# Side-chain chemistry of a nanobody against a Streptomyces I36 protein

A surface rich in proline offers a binder flat, nonpolar rings to cover but few backbone hydrogen-bond donors. The site studied here, on a peptidase inhibitor family I36 protein from Streptomyces, combined proline-rich loops bearing leucine and tyrosine with polar residues on adjoining strands. The problem was to bury the nonpolar surface without depriving those polar groups of partners.

Target sequence: MAGKVHVFTGKDYNGASADLEVGTYNLGDGTGSVGNDSITSVKVEPGYQVTLYKDRDCQGNSQTFLYNVPLLPNGLNDTVSSVKVEPLPEPPADSEEVIFIQPPAIMG

Starting nanobody (VHH) sequence: EVQLVESGGGLVQAGGSLRLFCAASGFTFSDYVMAWLRQAPGKRREWVALIAPTGLPHYADSVKDRFTISRDNAKNTVSLQMNSLKPEDTAIYFCARIDNGEWSLWGQGTQVTVSS

The two are predicted to dock like this:
Amino acid sequence: MAGKVHVFTGKDYNGASADLEVGTYNLGDGTGSVGNDSITSVKVEPGYQVTLYKDRDCQGNSQTFLYNVPLLPNGLNDTVSSVKVEPLPEPPADSEEVIFIQPPAIMG
Amino acid sequence: EVQLVESGGGLVQAGGSLRLFCAASGFTFSDYVMAWLRQAPGKRREWVALIAPTGLPHYADSVKDRFTISRDNAKNTVSLQMNSLKPEDTAIYFCARIDNGEWSLWGQGTQVTVSS
């Protein structure tokens, strides 16, 4: 299946679908049969996340999913107008090792 | 206090297995996506596996079919079963919490060393 996130108009990954690569999308604009206010379920490929927005252009109330959702929550189901697909954020680089042992030159 | 504590690391020969454990405390564990990260010497920390509140797992390509992440919401634990270990899996492994798409908490880590 192409894409990193797959959106569906029916629950349990049924109905019309669209496969989305990394990017932002206004539903109904080049998303095939998946139109505005129609998304009911989503699949998210490993390593990615999807943010579903109530308004176009990634505006308004939103929720982010890192996993498959067979039925979107009531406040979000059939209200989605735009979608952002992105990789998981890179884990924070903690400080390298914490140096508690003095370098030999300092200790003599 | 809010913390994650890893255990189960050690030295193992290539082809062997280890099981890592993570104990969570101080937050409502069942609400969060949990994950395992790893950091090999001289490399950036990388995501290895994650598990949804519902138990649905995702894996990085490098460990798919060899590692299994699981959770026990009653005991507030996450496990990582690591099979068919390779020297490339040598790293410090960290249990981590994801909050609304952001890495929000991780433990001190447990060392896994795979000898050839």

All structures and changes in binding described here were computed, and none was measured. Numbering is sequential along each chain and follows no antibody scheme. Each variant was made from the running best, initially the starting nanobody, and compared with it.

At the outset, the binder's CDR2 met target Tyr67, and Ile98 in CDR3 rested on target Leu66. Binder Trp47 covered target Pro46, Gly47 and Leu88, Trp103 and Trp106 lay along the target's proline stretch, and Arg44 formed a salt bridge with target Glu90.

## CDR2 and CDR3 across the site

The first variant combined Y59V in CDR2 with I98Q and N100E in CDR3. Ile98 had rested on target Leu66, while Tyr59 and Asn100 only grazed target Pro46 and Thr64, respectively. Binding was predicted to be greatly impaired. No reliable complex emerged, so the new contacts were unknown, although a polar amide may have been a poor partner for the leucine.

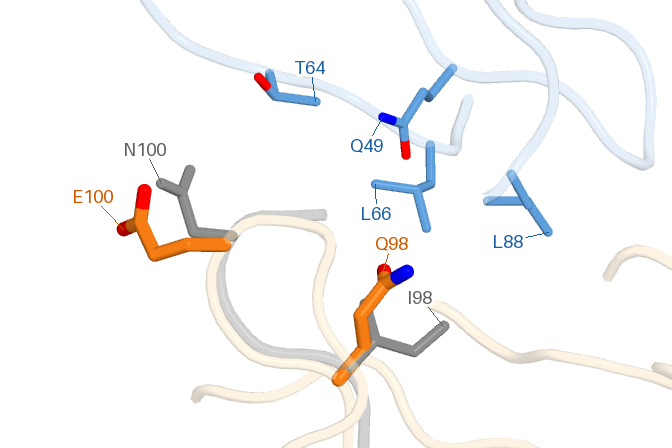
I98Q and N100E overlaid on the earlier design's pose near target Gln49, Thr64, Leu66 and Leu88, with old side chains gray, new ones orange and target residues blue. These views use one predicted model apiece and draw its polar contacts as dashes; some don't hold up in repeat predictions, and the text doesn't count them.

P53F and N100Q replaced a CDR2 proline lying against target Tyr67 and the asparagine that brushed target Thr64. The pair was predicted to impair binding severely. The binder could not be placed with confidence, perhaps because exchanging a rigid proline for a bulky aromatic residue disturbed the loop, but neither substitution was tested alone.

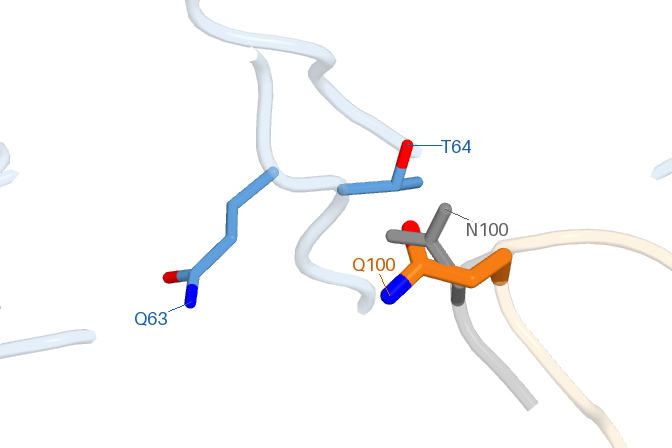
N100Q beside target Gln63 and Thr64.

Next came A52S and W103L. Ala52 had contacted target Tyr67, while Trp103 spanned target Pro89, Pro91 and Pro92 and hydrogen-bonded to the Pro89 backbone. A large predicted loss of binding followed, with no dependable model of the complex. Leucine lacks the broad face that an indole presents to proline rings, a plausible cause, though serine may have contributed.

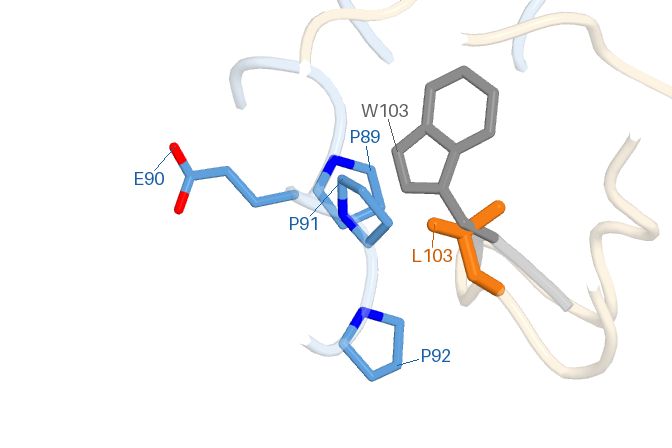
W103L beside target Pro89, Glu90, Pro91 and Pro92.

L56M and H58S both lay in CDR2. Leu56 had skimmed target Tyr67 and Asn68, whereas His58 leaned on target Pro46 and hydrogen-bonded to the backbone of target Val44 and Leu66. This variant was predicted to improve binding and became the running best. Met56 kept the same light contacts, and Ser58 retained only a faint one with Pro46. The contacts did not explain the gain, which came despite the lost hydrogen bonds.

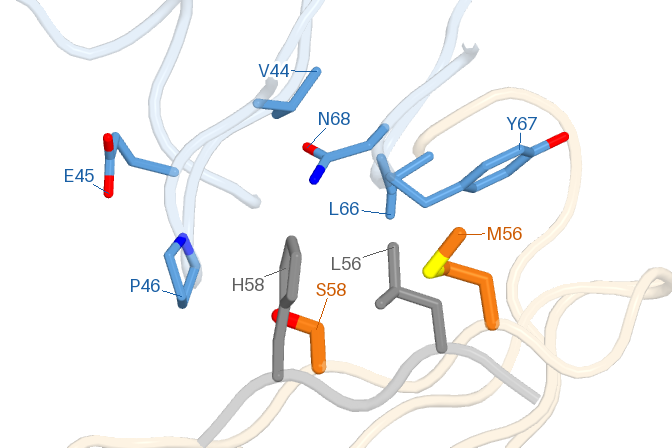
H58S and L56M near target Val44, Pro46, Leu66, Tyr67 and Asn68.

L50I branched the CDR2 side chain resting on target Leu66, and G101R enlarged a CDR3 glycine that lay lightly against target Gln49, Thr64, Leu66 and Pro89. Together they were predicted to impair binding greatly. Ile50 made only marginal contact with target Leu66 and Leu88, while Arg101 pressed against Gln49 and Thr64. Looser nonpolar packing or lost loop flexibility could have outweighed the arginine's contacts.

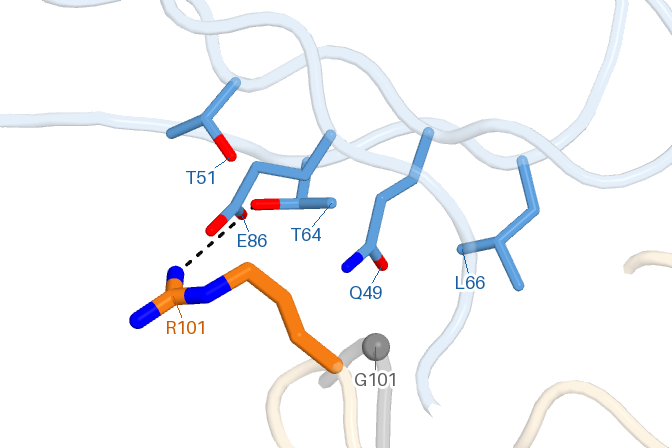
G101R among target Gln49, Thr51, Thr64, Leu66 and Glu86.

## The proline stretch and the CDR2 edge

W103I, made alone, removed the tryptophan that covered the target's prolines and bonded to its Pro89 backbone. The prediction was a severe impairment of binding, and no trustworthy arrangement was found. This isolated the importance of position 103 and suggested that hydrophobicity alone was insufficient there.

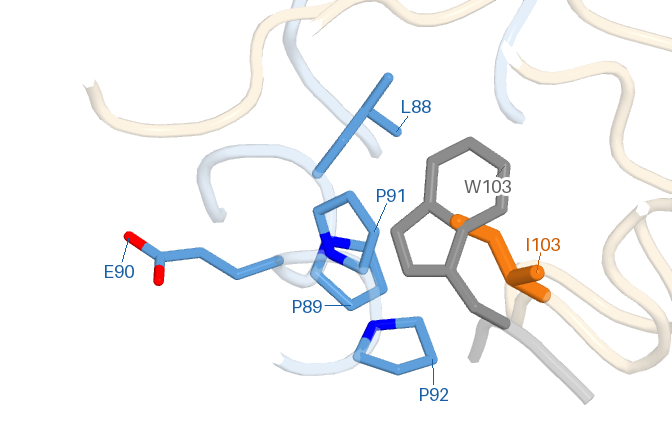
W103I beside the target stretch from Leu88 to Pro92.

P53V and S58I put branched aliphatic side chains into CDR2, where Pro53 now only grazed target Tyr67 and Ser58 brushed target Pro46. They were predicted to impair binding. Val53 remained peripheral, and Ile58 settled against both Pro46 and Tyr67. The added contact brought no net benefit, possibly because it crowded this edge or because the loop missed its proline.

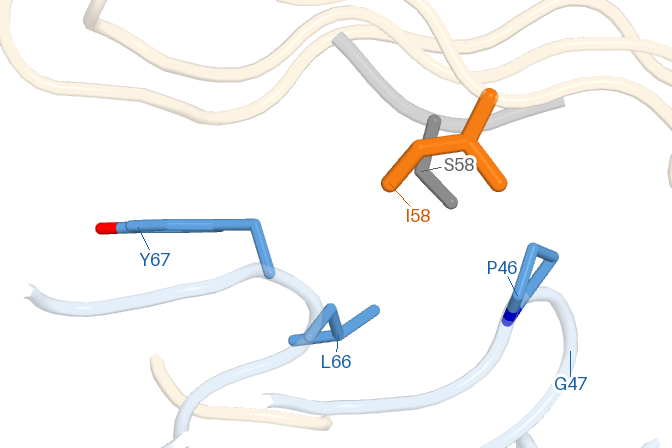
S58I near target Pro46, Gly47, Leu66 and Tyr67.

W103H exchanged the indole lying along target Pro89, Pro91 and Pro92 for an imidazole. Binding was predicted to suffer greatly, and the binder's placement was uncertain. Histidine is aromatic and can donate a hydrogen bond, so the result suggested that tryptophan's size and nonpolar area also mattered.

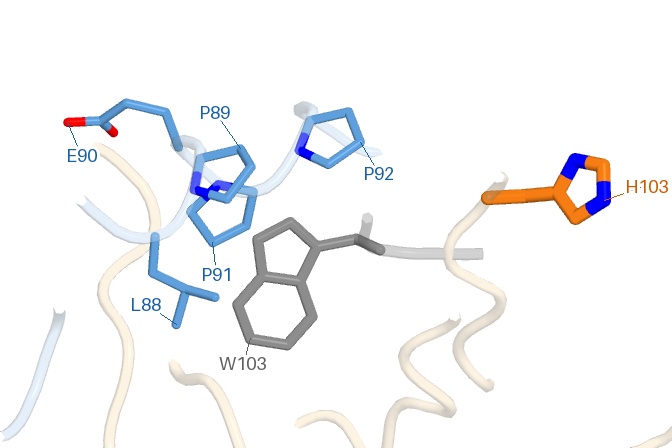
W103H overlaid on the earlier design's pose, beside target Leu88 to Pro92.

The single substitution Y59R altered a CDR2 residue at the fringe of target Pro46. It was predicted to improve binding and was carried forward in the running best. Arg59 touched Pro46 just as lightly and formed no salt bridge to the target. The benefit belonged to this substitution, but direct contacts did not account for it.

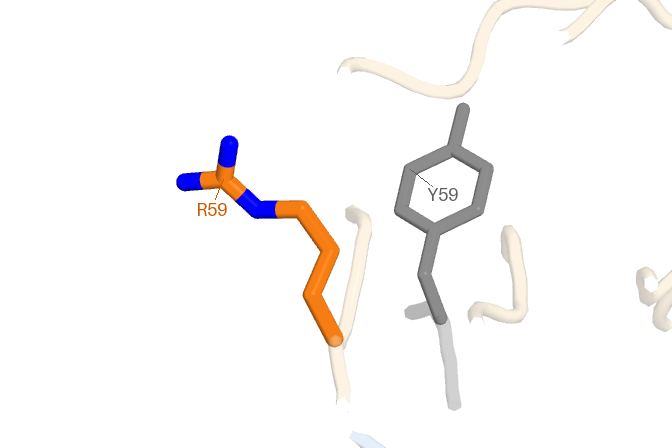
Y59R, with no target residue close enough to be drawn.

## The Leu66–Tyr67 patch and the CDR3 flank

L50M was paired with L105V. Leu50 had nestled against target Leu66 and Tyr67, whereas Leu105 in CDR3 had no persistent target contact. A large impairment of binding was predicted. The binder moved, with Met50 meeting target Leu88 instead, Pro53 closing on Tyr67 and binder Gln108 reaching target Phe100. Leaving the central leucine may have cost more than these contacts returned, though an indirect effect of Val105 remained possible.

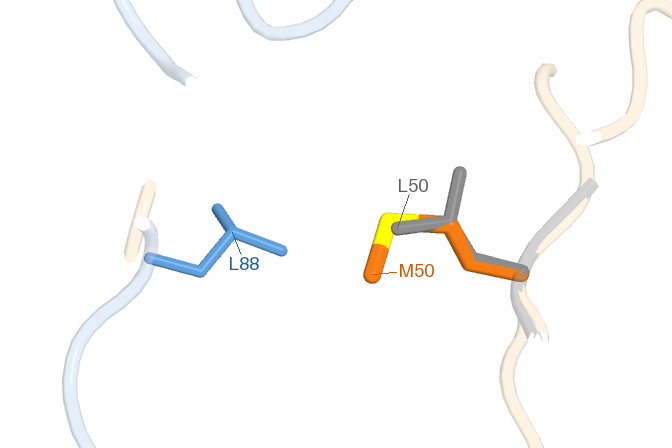
L50M near target Leu88, with the old binder overlaid on the new pose.

Another variant joined A52T in CDR2 to E102Y and S104D in CDR3. Ala52 had sat against target Tyr67, while Glu102 and Ser104 skimmed target Pro89 and Phe100, respectively. The combination was predicted to impair binding heavily and gave no credible complex. Like serine earlier, threonine may have placed an unwelcome hydroxyl near the tyrosine ring, but the changes flanking binder Trp103 were equally possible causes.

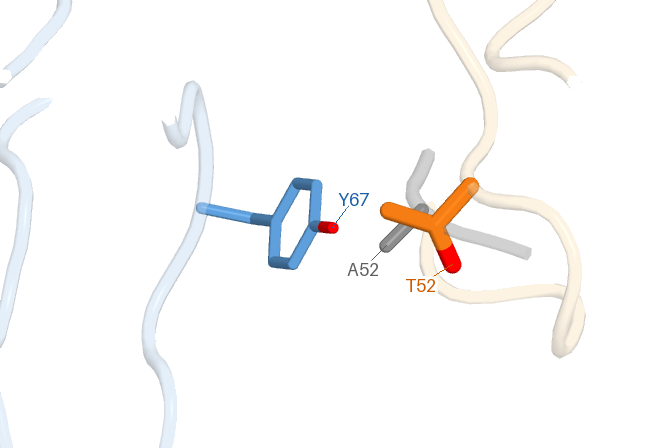
A52T beside target Tyr67.

P53G and I98L changed the proline at the edge of target Tyr67 and the isoleucine on target Leu66. This pair was predicted to impair binding. Gly53 had no lasting target contact, Leu98 only grazed Leu66, and binder Trp103 lost its contact with target Leu88. Moving the side-chain branch may have loosened CDR3, while glycine may have made CDR2 more mobile.

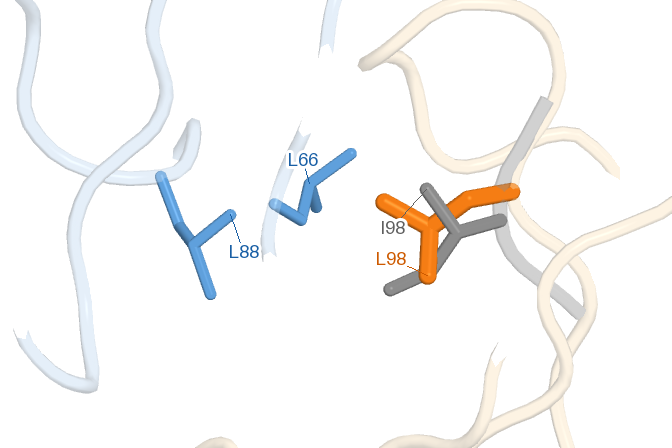
I98L near target Leu66 and Leu88.

D99Y and S104N concerned CDR3 residues that had little to do with the target: Asp99 made no sustained contact, and Ser104 brushed target Phe100. Predicted binding was impaired. Neither new side chain engaged the target consistently, so the contacts offered little explanation, and an effect on loop shape remained conjecture.

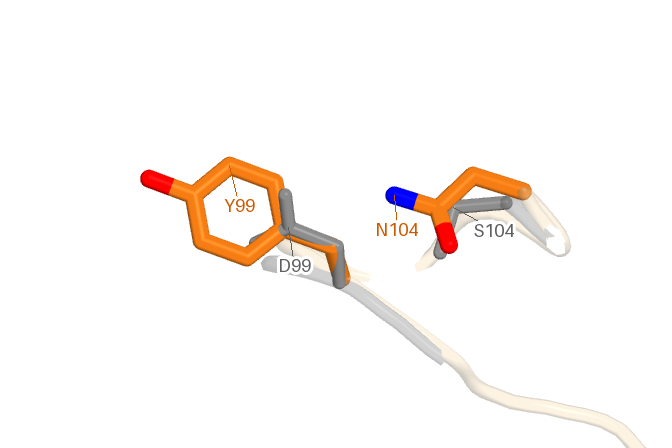
S104N and D99Y, with the old binder overlaid on the new pose and no target residue near enough to be drawn.

G101L, on its own, added a side chain where glycine had lightly met target Gln49, Thr64, Leu66 and Pro89. It was predicted to impair binding greatly. Leu101 lay against Thr64, but the other light contacts disappeared. In this setting, the loop may have needed glycine's compactness or backbone freedom.

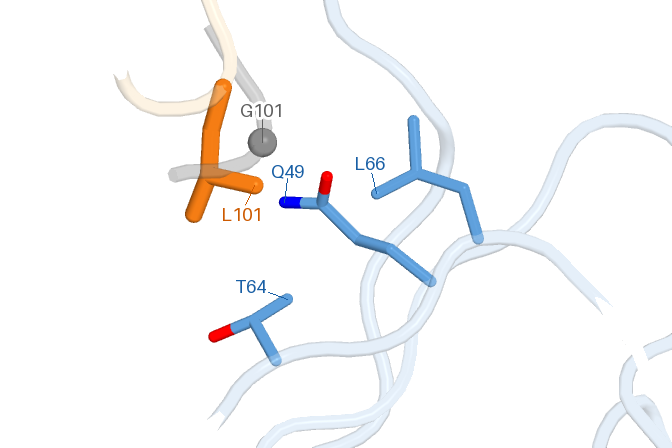
G101L near target Gln49, Thr64 and Leu66.

S58M and E102V replaced the serine skimming target Pro46 and Leu66 and the glutamate grazing target Pro89. The predicted impairment of binding was large. Met58 filled space against Pro46 and target Tyr67, and Val102 made no steady contact. The echo of Ile58 suggested that bulk at position 58 was unhelpful, although both variants carried a second substitution.

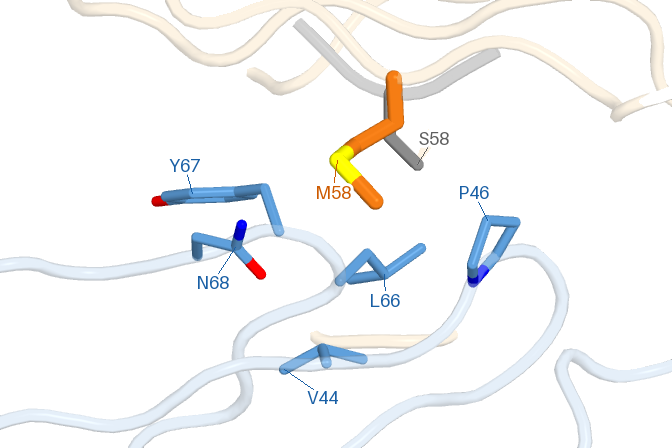
S58M among target Val44, Pro46, Leu66, Tyr67 and Asn68.

M56E, I98Y and G101L were made together. Met56 by now rested on target Tyr67, Ile98 lay on target Leu66, and Gly101 retained its light contacts around target Thr64. The variant was predicted to improve binding and became the running best. Glu56 stayed against Tyr67, Leu101 met Thr64, and Tyr98 covered Leu66 and target Pro89 while hydrogen-bonding to target Gln49. As the binder repositioned, its Leu50 gained target Leu88 and its Trp106 gained target Pro91, while Trp103 released Pro91 and Pro92. Tyrosine plausibly suited this boundary between nonpolar loop and polar strand, and the new arrangement may have accommodated a leucine that had been harmful alone. No substitution could be credited individually.

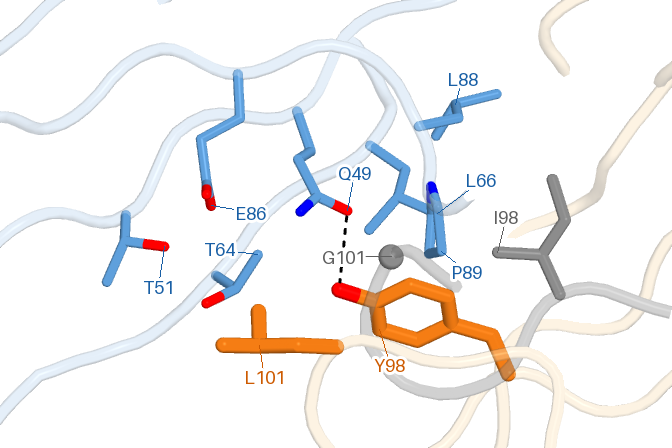
G101L and I98Y among target Gln49, Thr51, Thr64, Leu66, Glu86, Leu88 and Pro89.

## The assembled interface

That last variant was the best overall. It differed from the start by L56E, H58S, Y59R, I98Y and G101L, and was predicted to bind far better, with a confidently modelled interface.

Final sequence: EVQLVESGGGLVQAGGSLRLFCAASGFTFSDYVMAWLRQAPGKRREWVALIAPTGEPSRADSVKDRFTISRDNAKNTVSLQMNSLKPEDTAIYFCARYDNLEWSLWGQGTQVTVSS

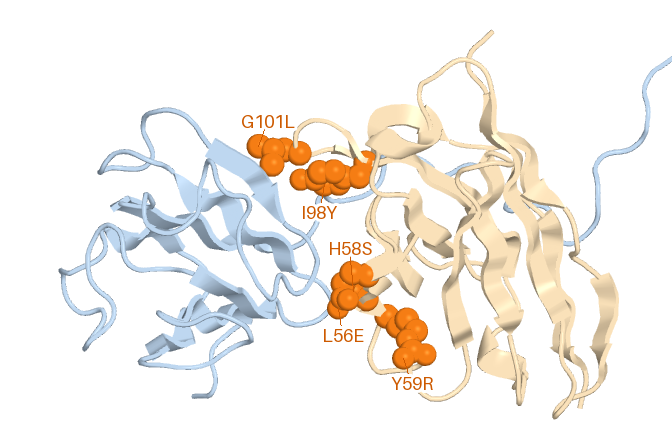
The whole final complex, with the target pale blue, the binder pale orange and side chains that differ from the start shown as orange spheres.

## What this target wants from a binder

The predictions favored broad aromatic cover for the target's proline-rich loops. Binder Trp103, against target Leu88 and Pro89 and hydrogen-bonded to the Pro89 backbone, had the clearest support, since neither isoleucine nor histidine could replace it. Framework residues, never varied, supplied further cover: Trp47 on target Pro46, Gly47 and Leu88, Trp106 on target Pro91 and Pro92, Arg45 on Pro91, and Pro41 on target Ile101.

At the center, the favored arrangement set binder Leu50 against target Leu66 and Leu88, a small Ala52 and Glu56 against target Tyr67, and Tyr98 between Leu66 and the polar target Gln49. Along CDR2, the predictions preferred proline at 53, a small serine at 58 and arginine at 59, although only the arginine was tested in isolation.

They argued against shrinking Trp103 and, less conclusively, against reshaping Leu50, adding a hydroxyl at 52 or filling position 58 with nonpolar bulk. Enlarging binder position 101 was favored only in company with Tyr98 and Glu56. Additional contact alone was a poor guide to predicted binding, and the value of a side chain could depend on the substitutions made with it.